Q: The target is a PemK-like, MazF-like toxin of a type II toxin-antitoxin system from Alphaproteobacteria.

Its sequence: MAADVWRYPYLWHCQHGDGDTEGRKARPVAFVAVLPGKAEGTNLFILAITSPQPGRDRVAVGVPEIERRGAGLDAIPLWIIVDEYNHDILESSAYFEPGARIGAFSPSFHKKVMSAFMATVRAGQSKAIPRAD

The starting minibinder: SVLKEVQLLEMDVEAAELLSPGYSDEFLGNFMMKLIEKAIKAVKDDKDTVKELKKIKKMAGKDLKKAVKMLDKLVKKVEKEDAERQAANQ

Predicted structure:
């Protein structure tokens, strides 16, 4: 589950602010963290993967070629956005389809992404987008 | 490897602390104990690391912040030992 790469209808923070409750279409995403909740729910912390290099106002981690190939992603430069995330509950989510799993990153790359993500959370620079519906 | 296992353990504990809203220290401590149990099984052949992990597990039930500090020290020790091993193999 952690380090997994899935197709998921990721909702950007700007879309959520416009009142949009569904992502536009499924895109590759990474599960940066998978944590149990107080109820028997599984909390998913989901990061967008994007092909254009993000602007300088964004915090992102580039996906090395070996990790891109190993996770089954397209043969283009890819970036993981770490300054926002979708928060979903696996067991109650309407957004997971069977067969949507693409692959997984290595443990060492996952650690790099998690460290960058946690740094944005600690700095108050991470935007949470709840997907509880 | 032992190094990867203790690094993953520390990462999971840090993530749980940072991203688990509403959890008490008691709940997080119990969680840390369960994560440590999995790590002990994964590194069972390294008796020194198992011994330290058991100490940290016991502390997680008593004082979460102290247990987290002890885990950080163990990870740094294992990182140093791994670096020394790599240098000796050159």
């Amino acid at each position: 589950m952690a380090a997994d790469v899935w197709r998921y209808p990721y909702l950007w923070h700007c879309q959520h602010g416009d009142g949009d409750t569904e992502g536009r279409k499924a895109r590759p995403v990474a599960f940066v963290a998978v944590l149990p909740g107080k109820a028997e729910g599984t909390n998913l912390f989901i990061l967008a993967i994007t092909s254009p290099q993000p602007g300088r106002d964004r915090v992102a981690v580039g996906v090395p070629e070996i990790e891109r190939r190993g996770a089954g992603l397209d043969a283009i430069p890819l970036w993981i956005i770490v300054d926002e995330y979708n928060h979903d509950i696996l067991e109650s989510s309407a957004y997971f389809e069977p067969g949507a799993r693409i692959g997984a990153f290595s443990p060492s790359f996952h650690k790099k992404v998690m460290s960058a993500f946690m740094a944005t959370v600690r700095a108050g620079q991470s935007k949470a987008i709840p997907r509880a519906d | 490897s032992v190094l990867k296992e203790v690094q993953l353990l520390e990462m999971d504990v840090e993530a749980a602390e940072l991203l688990s809203p509403g959890y008490s220290d008691e709940f997080l401590g119990n969680f840390m104990m369960k994560l440590i149990e999995k790590a002990i099984k994964a590194v069972k052949d390294d008796k020194d690391t198992v011994k330290e992990l058991k100490k940290i597990k016991k502390m997680a039930g008593k004082d979460l912040k102290k247990a987290v500090k002890m885990l950080d020290k163990l990870v740094k020790k294992v990182e140093k030992e791994d670096a020394e091993r790599q240098a000796a193999n050159q």

All structures and binding effects here are computed by a model, not measured.

Which way does affinity for the target move with the binder mutations L19Y and F31A?

A: Sharply downward, in the prediction, so the starting design remains the template. Its Leu19 sits against target Leu35, Phe45, Phe117 and Val121, and its Phe31 against target Pro36. The variant cannot be placed reliably. Tyrosine may be too large or polar for that greasy patch, but either mutation could be responsible.

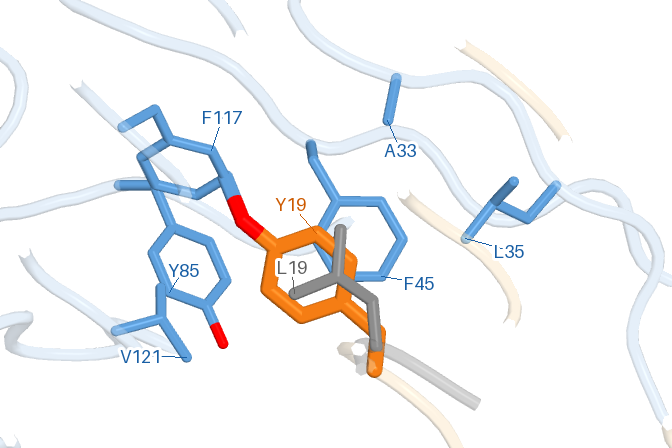
L19Y, with the old side chain in gray, the new in orange, and target residues including Leu35, Phe45, Phe117 and Val121 in blue. In every panel, a dashed line is a polar contact in that particular model; a bond that most other predictions lack is treated as absent in the text.

Q: Does F31T improve complementarity at the interface?

A: Yes, predicted binding improves, and this becomes the template. Threonine keeps the contact with target Pro36. Binder Asp12, Phe27 and Lys34 gain contacts with target Leu35, Lys38 and Pro36, respectively, while binder Leu19 and Tyr23 lose theirs with target Leu35 and Gly37. The smaller side chain may let the second helix settle differently against the target.

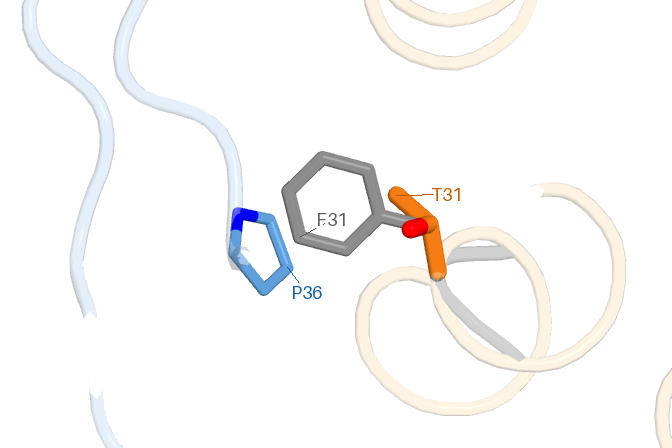
F31T beside target Pro36, with the old binder laid onto the new pose.

Q: After M11S and A16I, does the binder attach better than before?

A: No, it is predicted to attach far less well. In the template's first helix, Met11 lies against target Lys111 and Met114, while Ala16 grazes target Leu35. The variant has no dependable pose. Serine probably gives up nonpolar contact, and isoleucine may add unwelcome bulk.

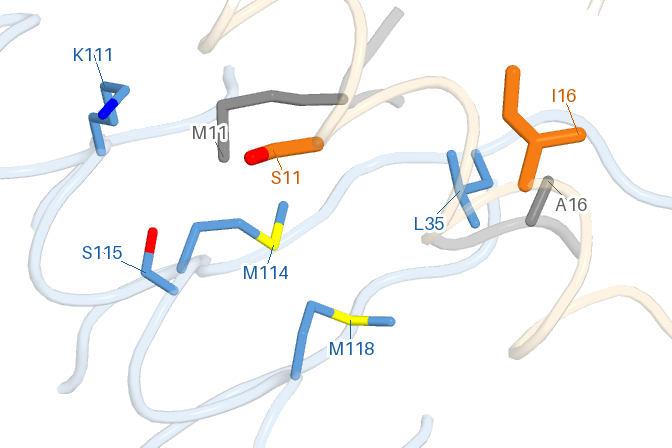
M11S and A16I with target residues including Leu35, Lys111 and Met114.

Q: Do E14D and L18K give better affinity than the template has?

A: No, poorer predicted affinity. Binder Asp14 forms a salt bridge with target Arg122, which glutamate hardly touched. However, binder Leu18 rested on target Met118, Val121 and Arg122, and lysine keeps only the first two, perhaps because its positive charge is repelled by the arginine. Elsewhere, binder Leu19 gains target Tyr85 and binder Ala15 loses target Met114.

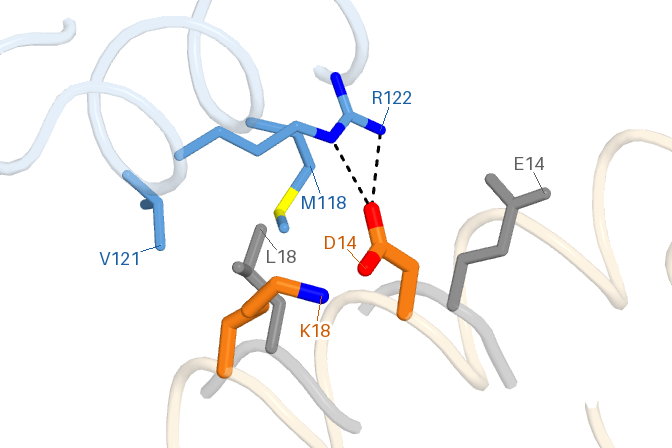
L18K and E14D beside target Met118, Val121 and Arg122.

Q: Tell me what E14Q and K34L do to affinity.

A: They raise predicted affinity, and both join F31T in the template. Binder Gln14 only brushes target Met118. Binder Leu34 keeps the contact with target Pro36 and trades lysine's hydrogen bond to the target Gly37 backbone for packing there. Binder Thr31 gains a hydrogen bond to the Pro36 backbone, binder Phe27 shifts from target Lys38 to Glu40, and binder Asp12 leaves target Leu35. Leucine plausibly suits the nonpolar proline ring, though neither mutation is tested alone.

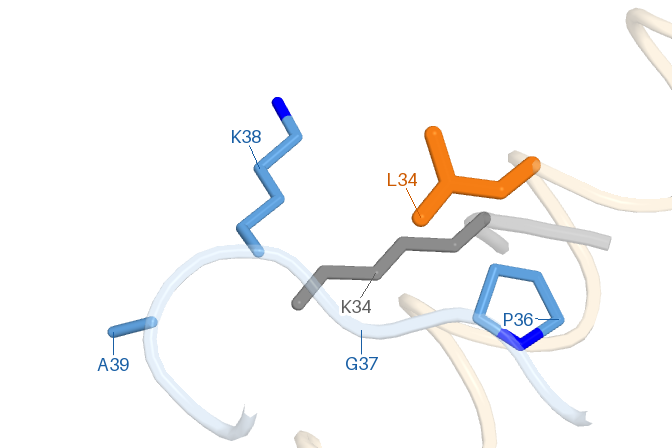
K34L beside target Pro36, Gly37, Lys38 and Ala39.

Q: What is the expected affinity change for the A15V, A16L variant?

A: A large decrease. The template's Ala15 and Ala16 touch target Met114 and Leu35, respectively, and the variant yields no trustworthy complex. These alanines may sit where the helix passes too close to the target to take both larger side chains.

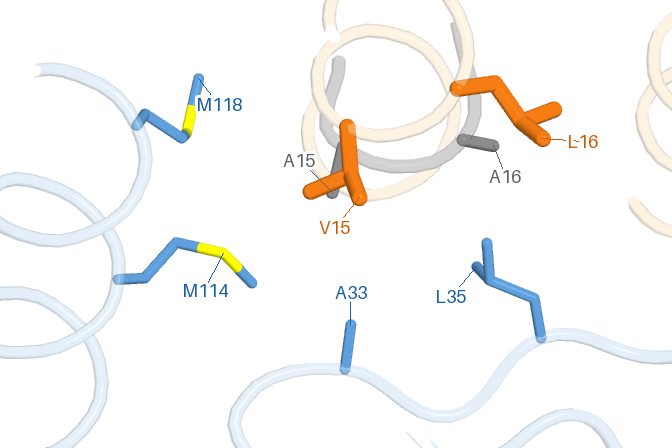
A15V and A16L with target Ala33, Leu35, Met114 and Met118.

Q: In which direction does affinity move with L18K and S20G?

A: Steeply downward, by prediction, and the binding mode becomes uncertain. Binder Leu18, which covers target Met118, Val121 and Arg122, again gives way to a charged residue. Binder Ser20 has no lasting target contact, but glycine could loosen its loop and add to the cost.

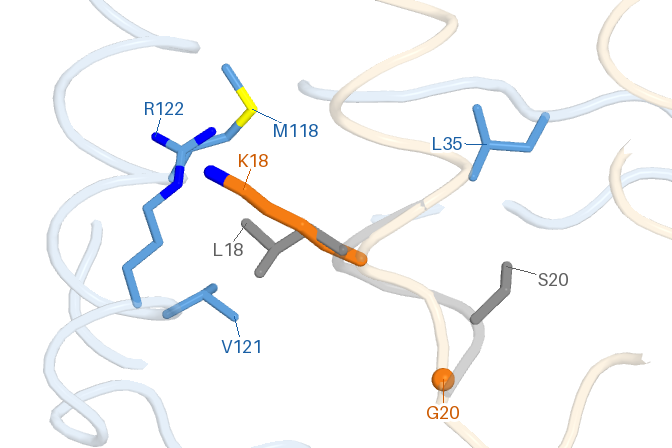
L18K and S20G laid onto the earlier design's pose, with target Leu35, Met118, Val121 and Arg122.

Q: Do L8M and K38Y improve complementarity with the target?

A: No, predicted binding is about unchanged, so neither is kept. Binder Met8 rests on target Pro107 and His110, which leucine only skimmed. Binder Tyr38 meets target Pro36, whereas lysine just grazed target Met1. The contacts do not explain why this added packing brings no benefit.

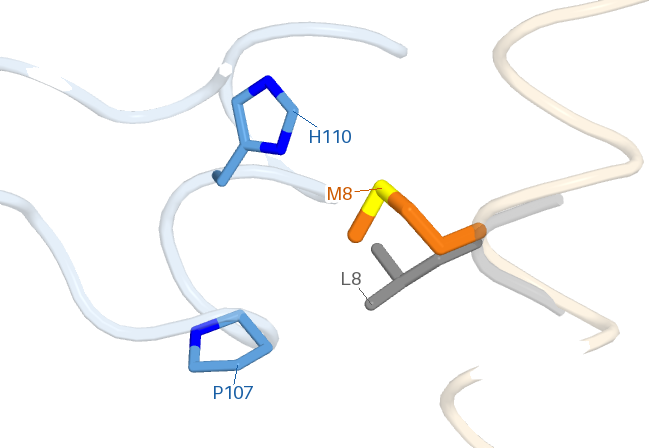
L8M beside target Pro107 and His110.

Q: What does M11F do to affinity?

A: It lowers predicted affinity greatly. Binder Phe11 keeps methionine's contacts with target Lys111 and Met114 and even adds Met118, so lost contact is not the explanation. A rigid ring may fit this stretch of target helix less comfortably than a flexible, unbranched chain.

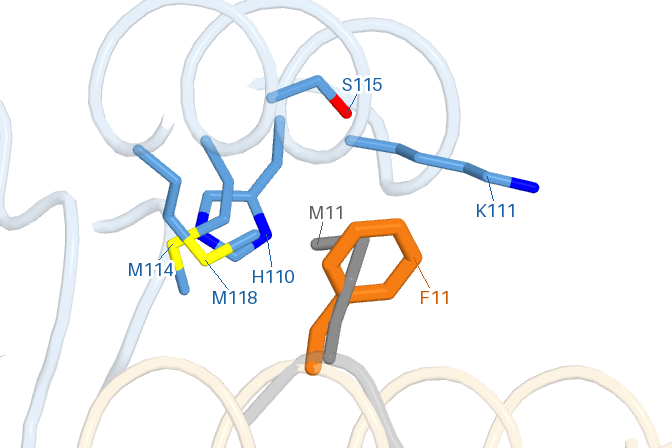
M11F among target His110, Lys111, Met114, Ser115 and Met118.

Q: What change in affinity is expected for L19W?

A: A large predicted decrease. The template's Leu19 nestles against target Phe45, Phe117 and Val121, and with tryptophan the binder finds no convincing placement. Tryptophan is also hydrophobic, so size is the likely problem, as it may be for tyrosine in the first round.

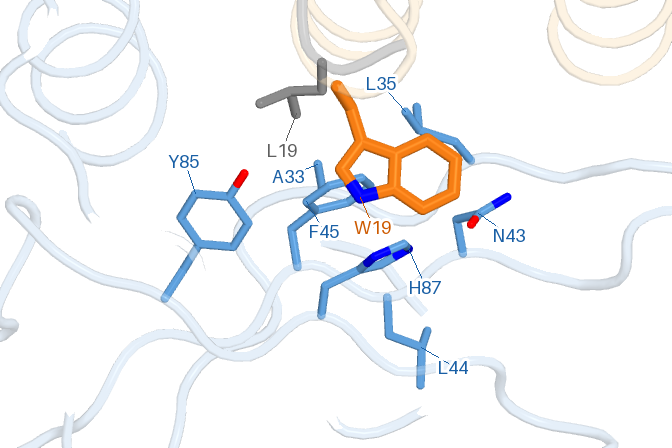
L19W laid onto the earlier design's pose, with target residues including Leu35, Phe45 and Tyr85.

Q: Which way does affinity go with M11D and L18Y?

A: Far downward in the model, with no reliable pose to inspect. Aspartate puts a short, charged group where binder Met11 lies along target Lys111 and Met114. Tyrosine brings a large ring to binder Leu18's place on target Met118, Val121 and Arg122. Either could disrupt the first helix's packing.

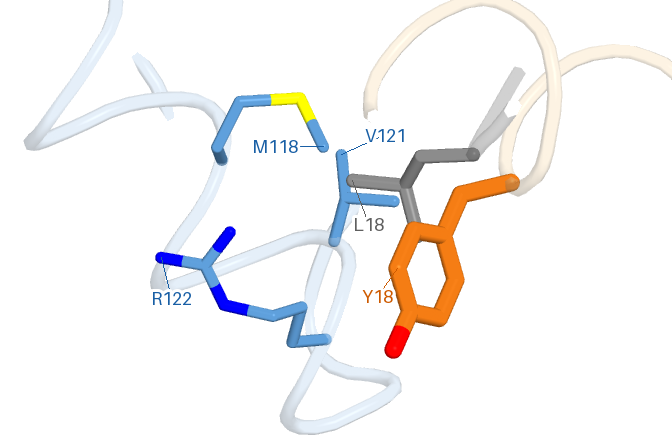
L18Y beside target Met118, Val121 and Arg122.

Q: Do M11L and A16L make the interface more complementary?

A: No, modelled binding worsens. Binder Leu11 still meets target Lys111 and Met114, but binder Leu16 only grazes target Leu35, where alanine sat snugly. Binder Thr31 loses its hydrogen bond to target Pro36, and binder Leu34 its packing there. Binder Gln14 gains target Met118, and binder Phe27 moves from target Glu40 to Gly37 and Lys38. The pair seems to nudge the binder out of its seat.

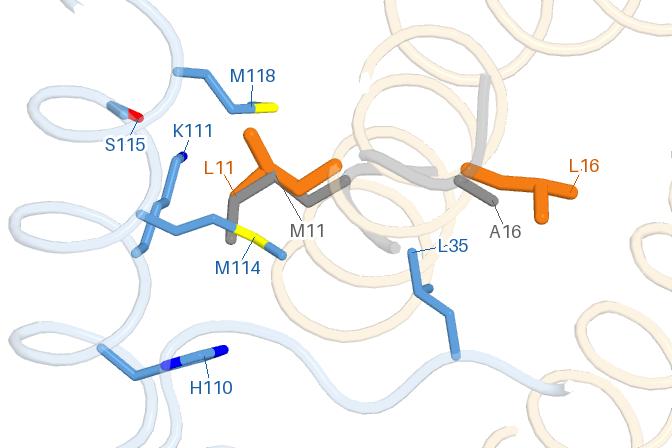
M11L and A16L with target residues including Leu35, Lys111 and Met114.

Q: With A16F alone, does the binder attach better?

A: No, it is expected to attach far less well. Binder Ala16 reaches target Leu35 with just a methyl group, and phenylalanine leaves the complex without a clear arrangement. This single mutation supports the inference that the position has little spare room.

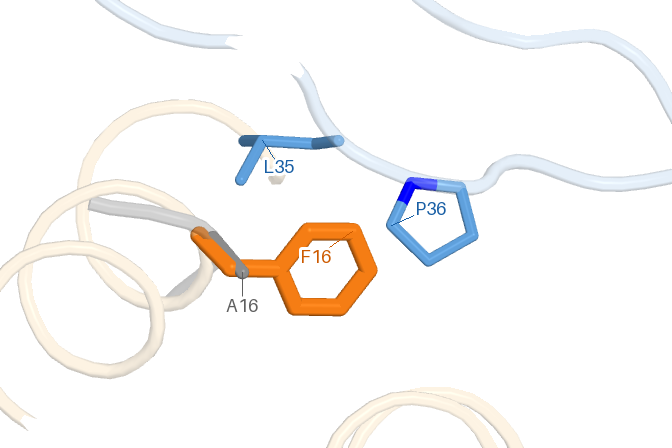
A16F beside target Leu35 and Pro36.

Q: Do F27L and L35N give better affinity than the template?

A: No, much poorer predicted affinity. On the binder's second helix, Phe27 leans on target Glu40 and the binder's own Leu35 on target Pro36. Neither replacement holds a steady contact. Leucine may lack the ring's reach, and polar asparagine is probably a poor partner for proline, but their effects cannot be separated.

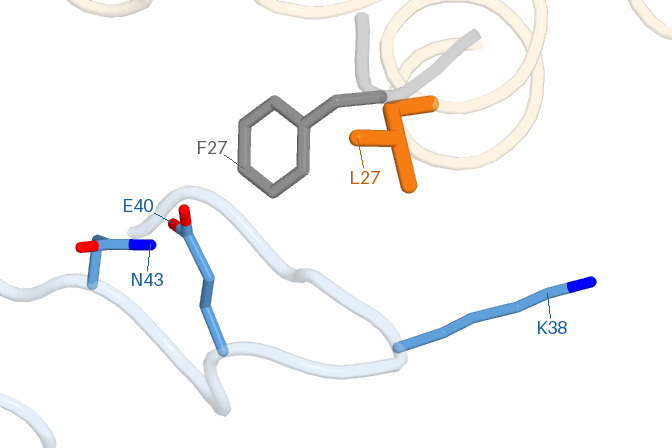
F27L with target Lys38, Glu40 and Asn43.

Q: Tell me what L19I does to affinity.

A: It lowers computed affinity. Binder Ile19 keeps leucine's contacts with target Phe45, Phe117 and Val121 and adds Leu35, so the contacts alone do not account for the drop. Isoleucine branches nearer the backbone, which may suit the helix or the patch less well. Shape appears to matter here along with size.

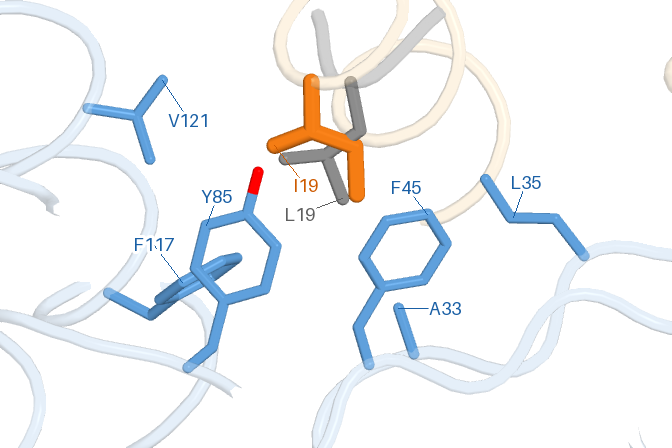
L19I among target residues including Leu35, Phe45, Phe117 and Val121.

Q: What is the expected affinity change with K4D and S20F?

A: A large predicted increase, and both enter the template. Neither old residue has a steady target contact. Binder Asp4 now touches target Pro107 and forms a salt bridge with target Lys111, replacing a like charge with an opposite one. In the binder's loop, Phe20 lies against target Leu35, Asn43 and Phe45, plausibly extending the hydrophobic contact beside binder Leu19.

Binder Gln7 also gains a hydrogen bond to target Lys111, and binder Leu8 settles on target His110 and Lys111, while binder Ala15 and Ala16 lose their packing on target Met114 and Leu35. The pair may secure both ends of the first helix, though each mutation's share is unknown.

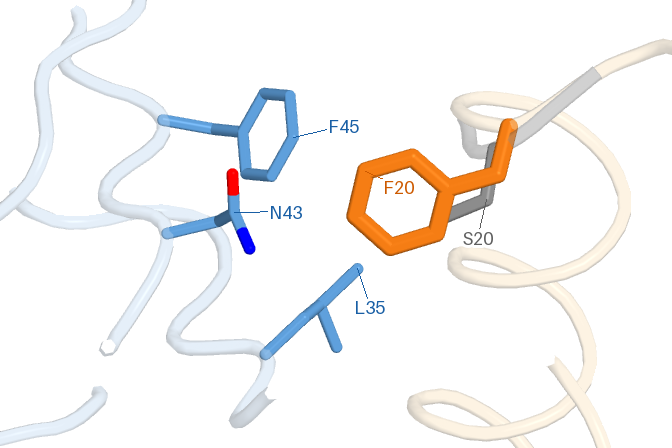
S20F beside target Leu35, Asn43 and Phe45.

Q: In which direction do A16I and L35Y move affinity?

A: Far downward, in the prediction, so the template stays. Binder Ile16, like alanine, only brushes target Leu35. Binder Tyr35 keeps leucine's contact with target Pro36, adds target Leu35 and hydrogen-bonds to the target Val34 backbone. Binder Gln7 and Phe27 gain packing on target Lys111 and Gly37, while binder Met11 loses target Met118. These changes do not readily explain so large a drop, although every round that enlarges binder Ala16 fares worse.

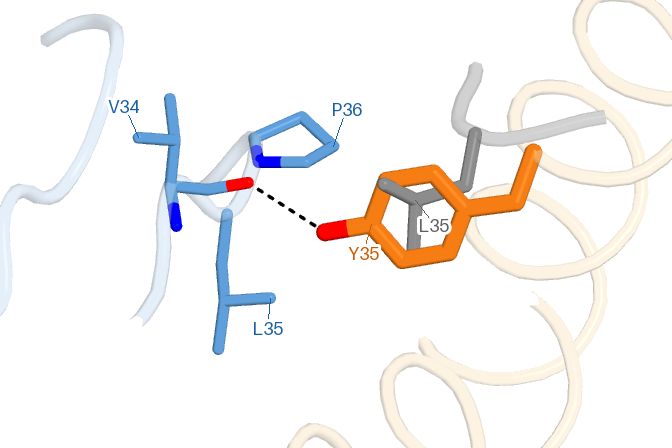
L35Y beside target Val34, Leu35 and Pro36.

Q: Which design ranks best overall?

A: The one carrying K4D, E14Q, S20F, F31T and K34L. It is predicted to bind far better than the start, with a confidently modelled interface.

Its sequence: SVLDEVQLLEMDVQAAELLFPGYSDEFLGNTMMLLIEKAIKAVKDDKDTVKELKKIKKMAGKDLKKAVKMLDKLVKKVEKEDAERQAANQ

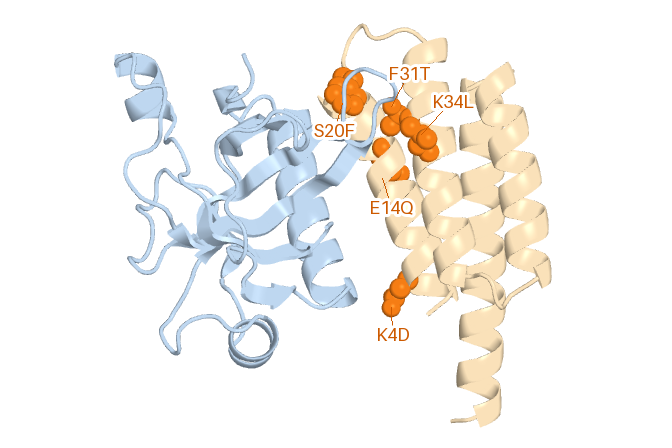
The whole final complex, with the target in pale blue, the binder in pale orange and the side chains that differ from the start as orange spheres.

Q: What does this target want from a binder?

A: The predictions favor a helix that lays nonpolar side chains along the target's own helix: binder Leu8 on target His110 and Lys111, a flexible Met11 on target Lys111, Met114, Ser115 and Met118, and Leu18 on target Met118, Val121 and Arg122. At one end, the binder's acidic Asp4 and polar Gln7 engage target Lys111. At the other, binder Leu19 fits against target Phe45, Tyr85, Phe117 and Val121, with the binder's aromatic Phe20 on target Leu35, Asn43 and Phe45.

On the binder's second helix, they favor a small, hydrogen-bonding Thr31 and nonpolar Leu34 and Leu35 around target Pro36, with binder Phe27 on target Glu40 and binder Asn30 on target Lys38.

Single mutations argue against a ring at binder position 11 or 16, and against tryptophan or isoleucine at 19. With less certainty, paired mutations argue for keeping binder positions 15 and 16 small, and against replacing Met11, Leu18, Phe27 or Leu35. Extra contacts alone are a poor guide, since several variants add them with no gain in predicted binding.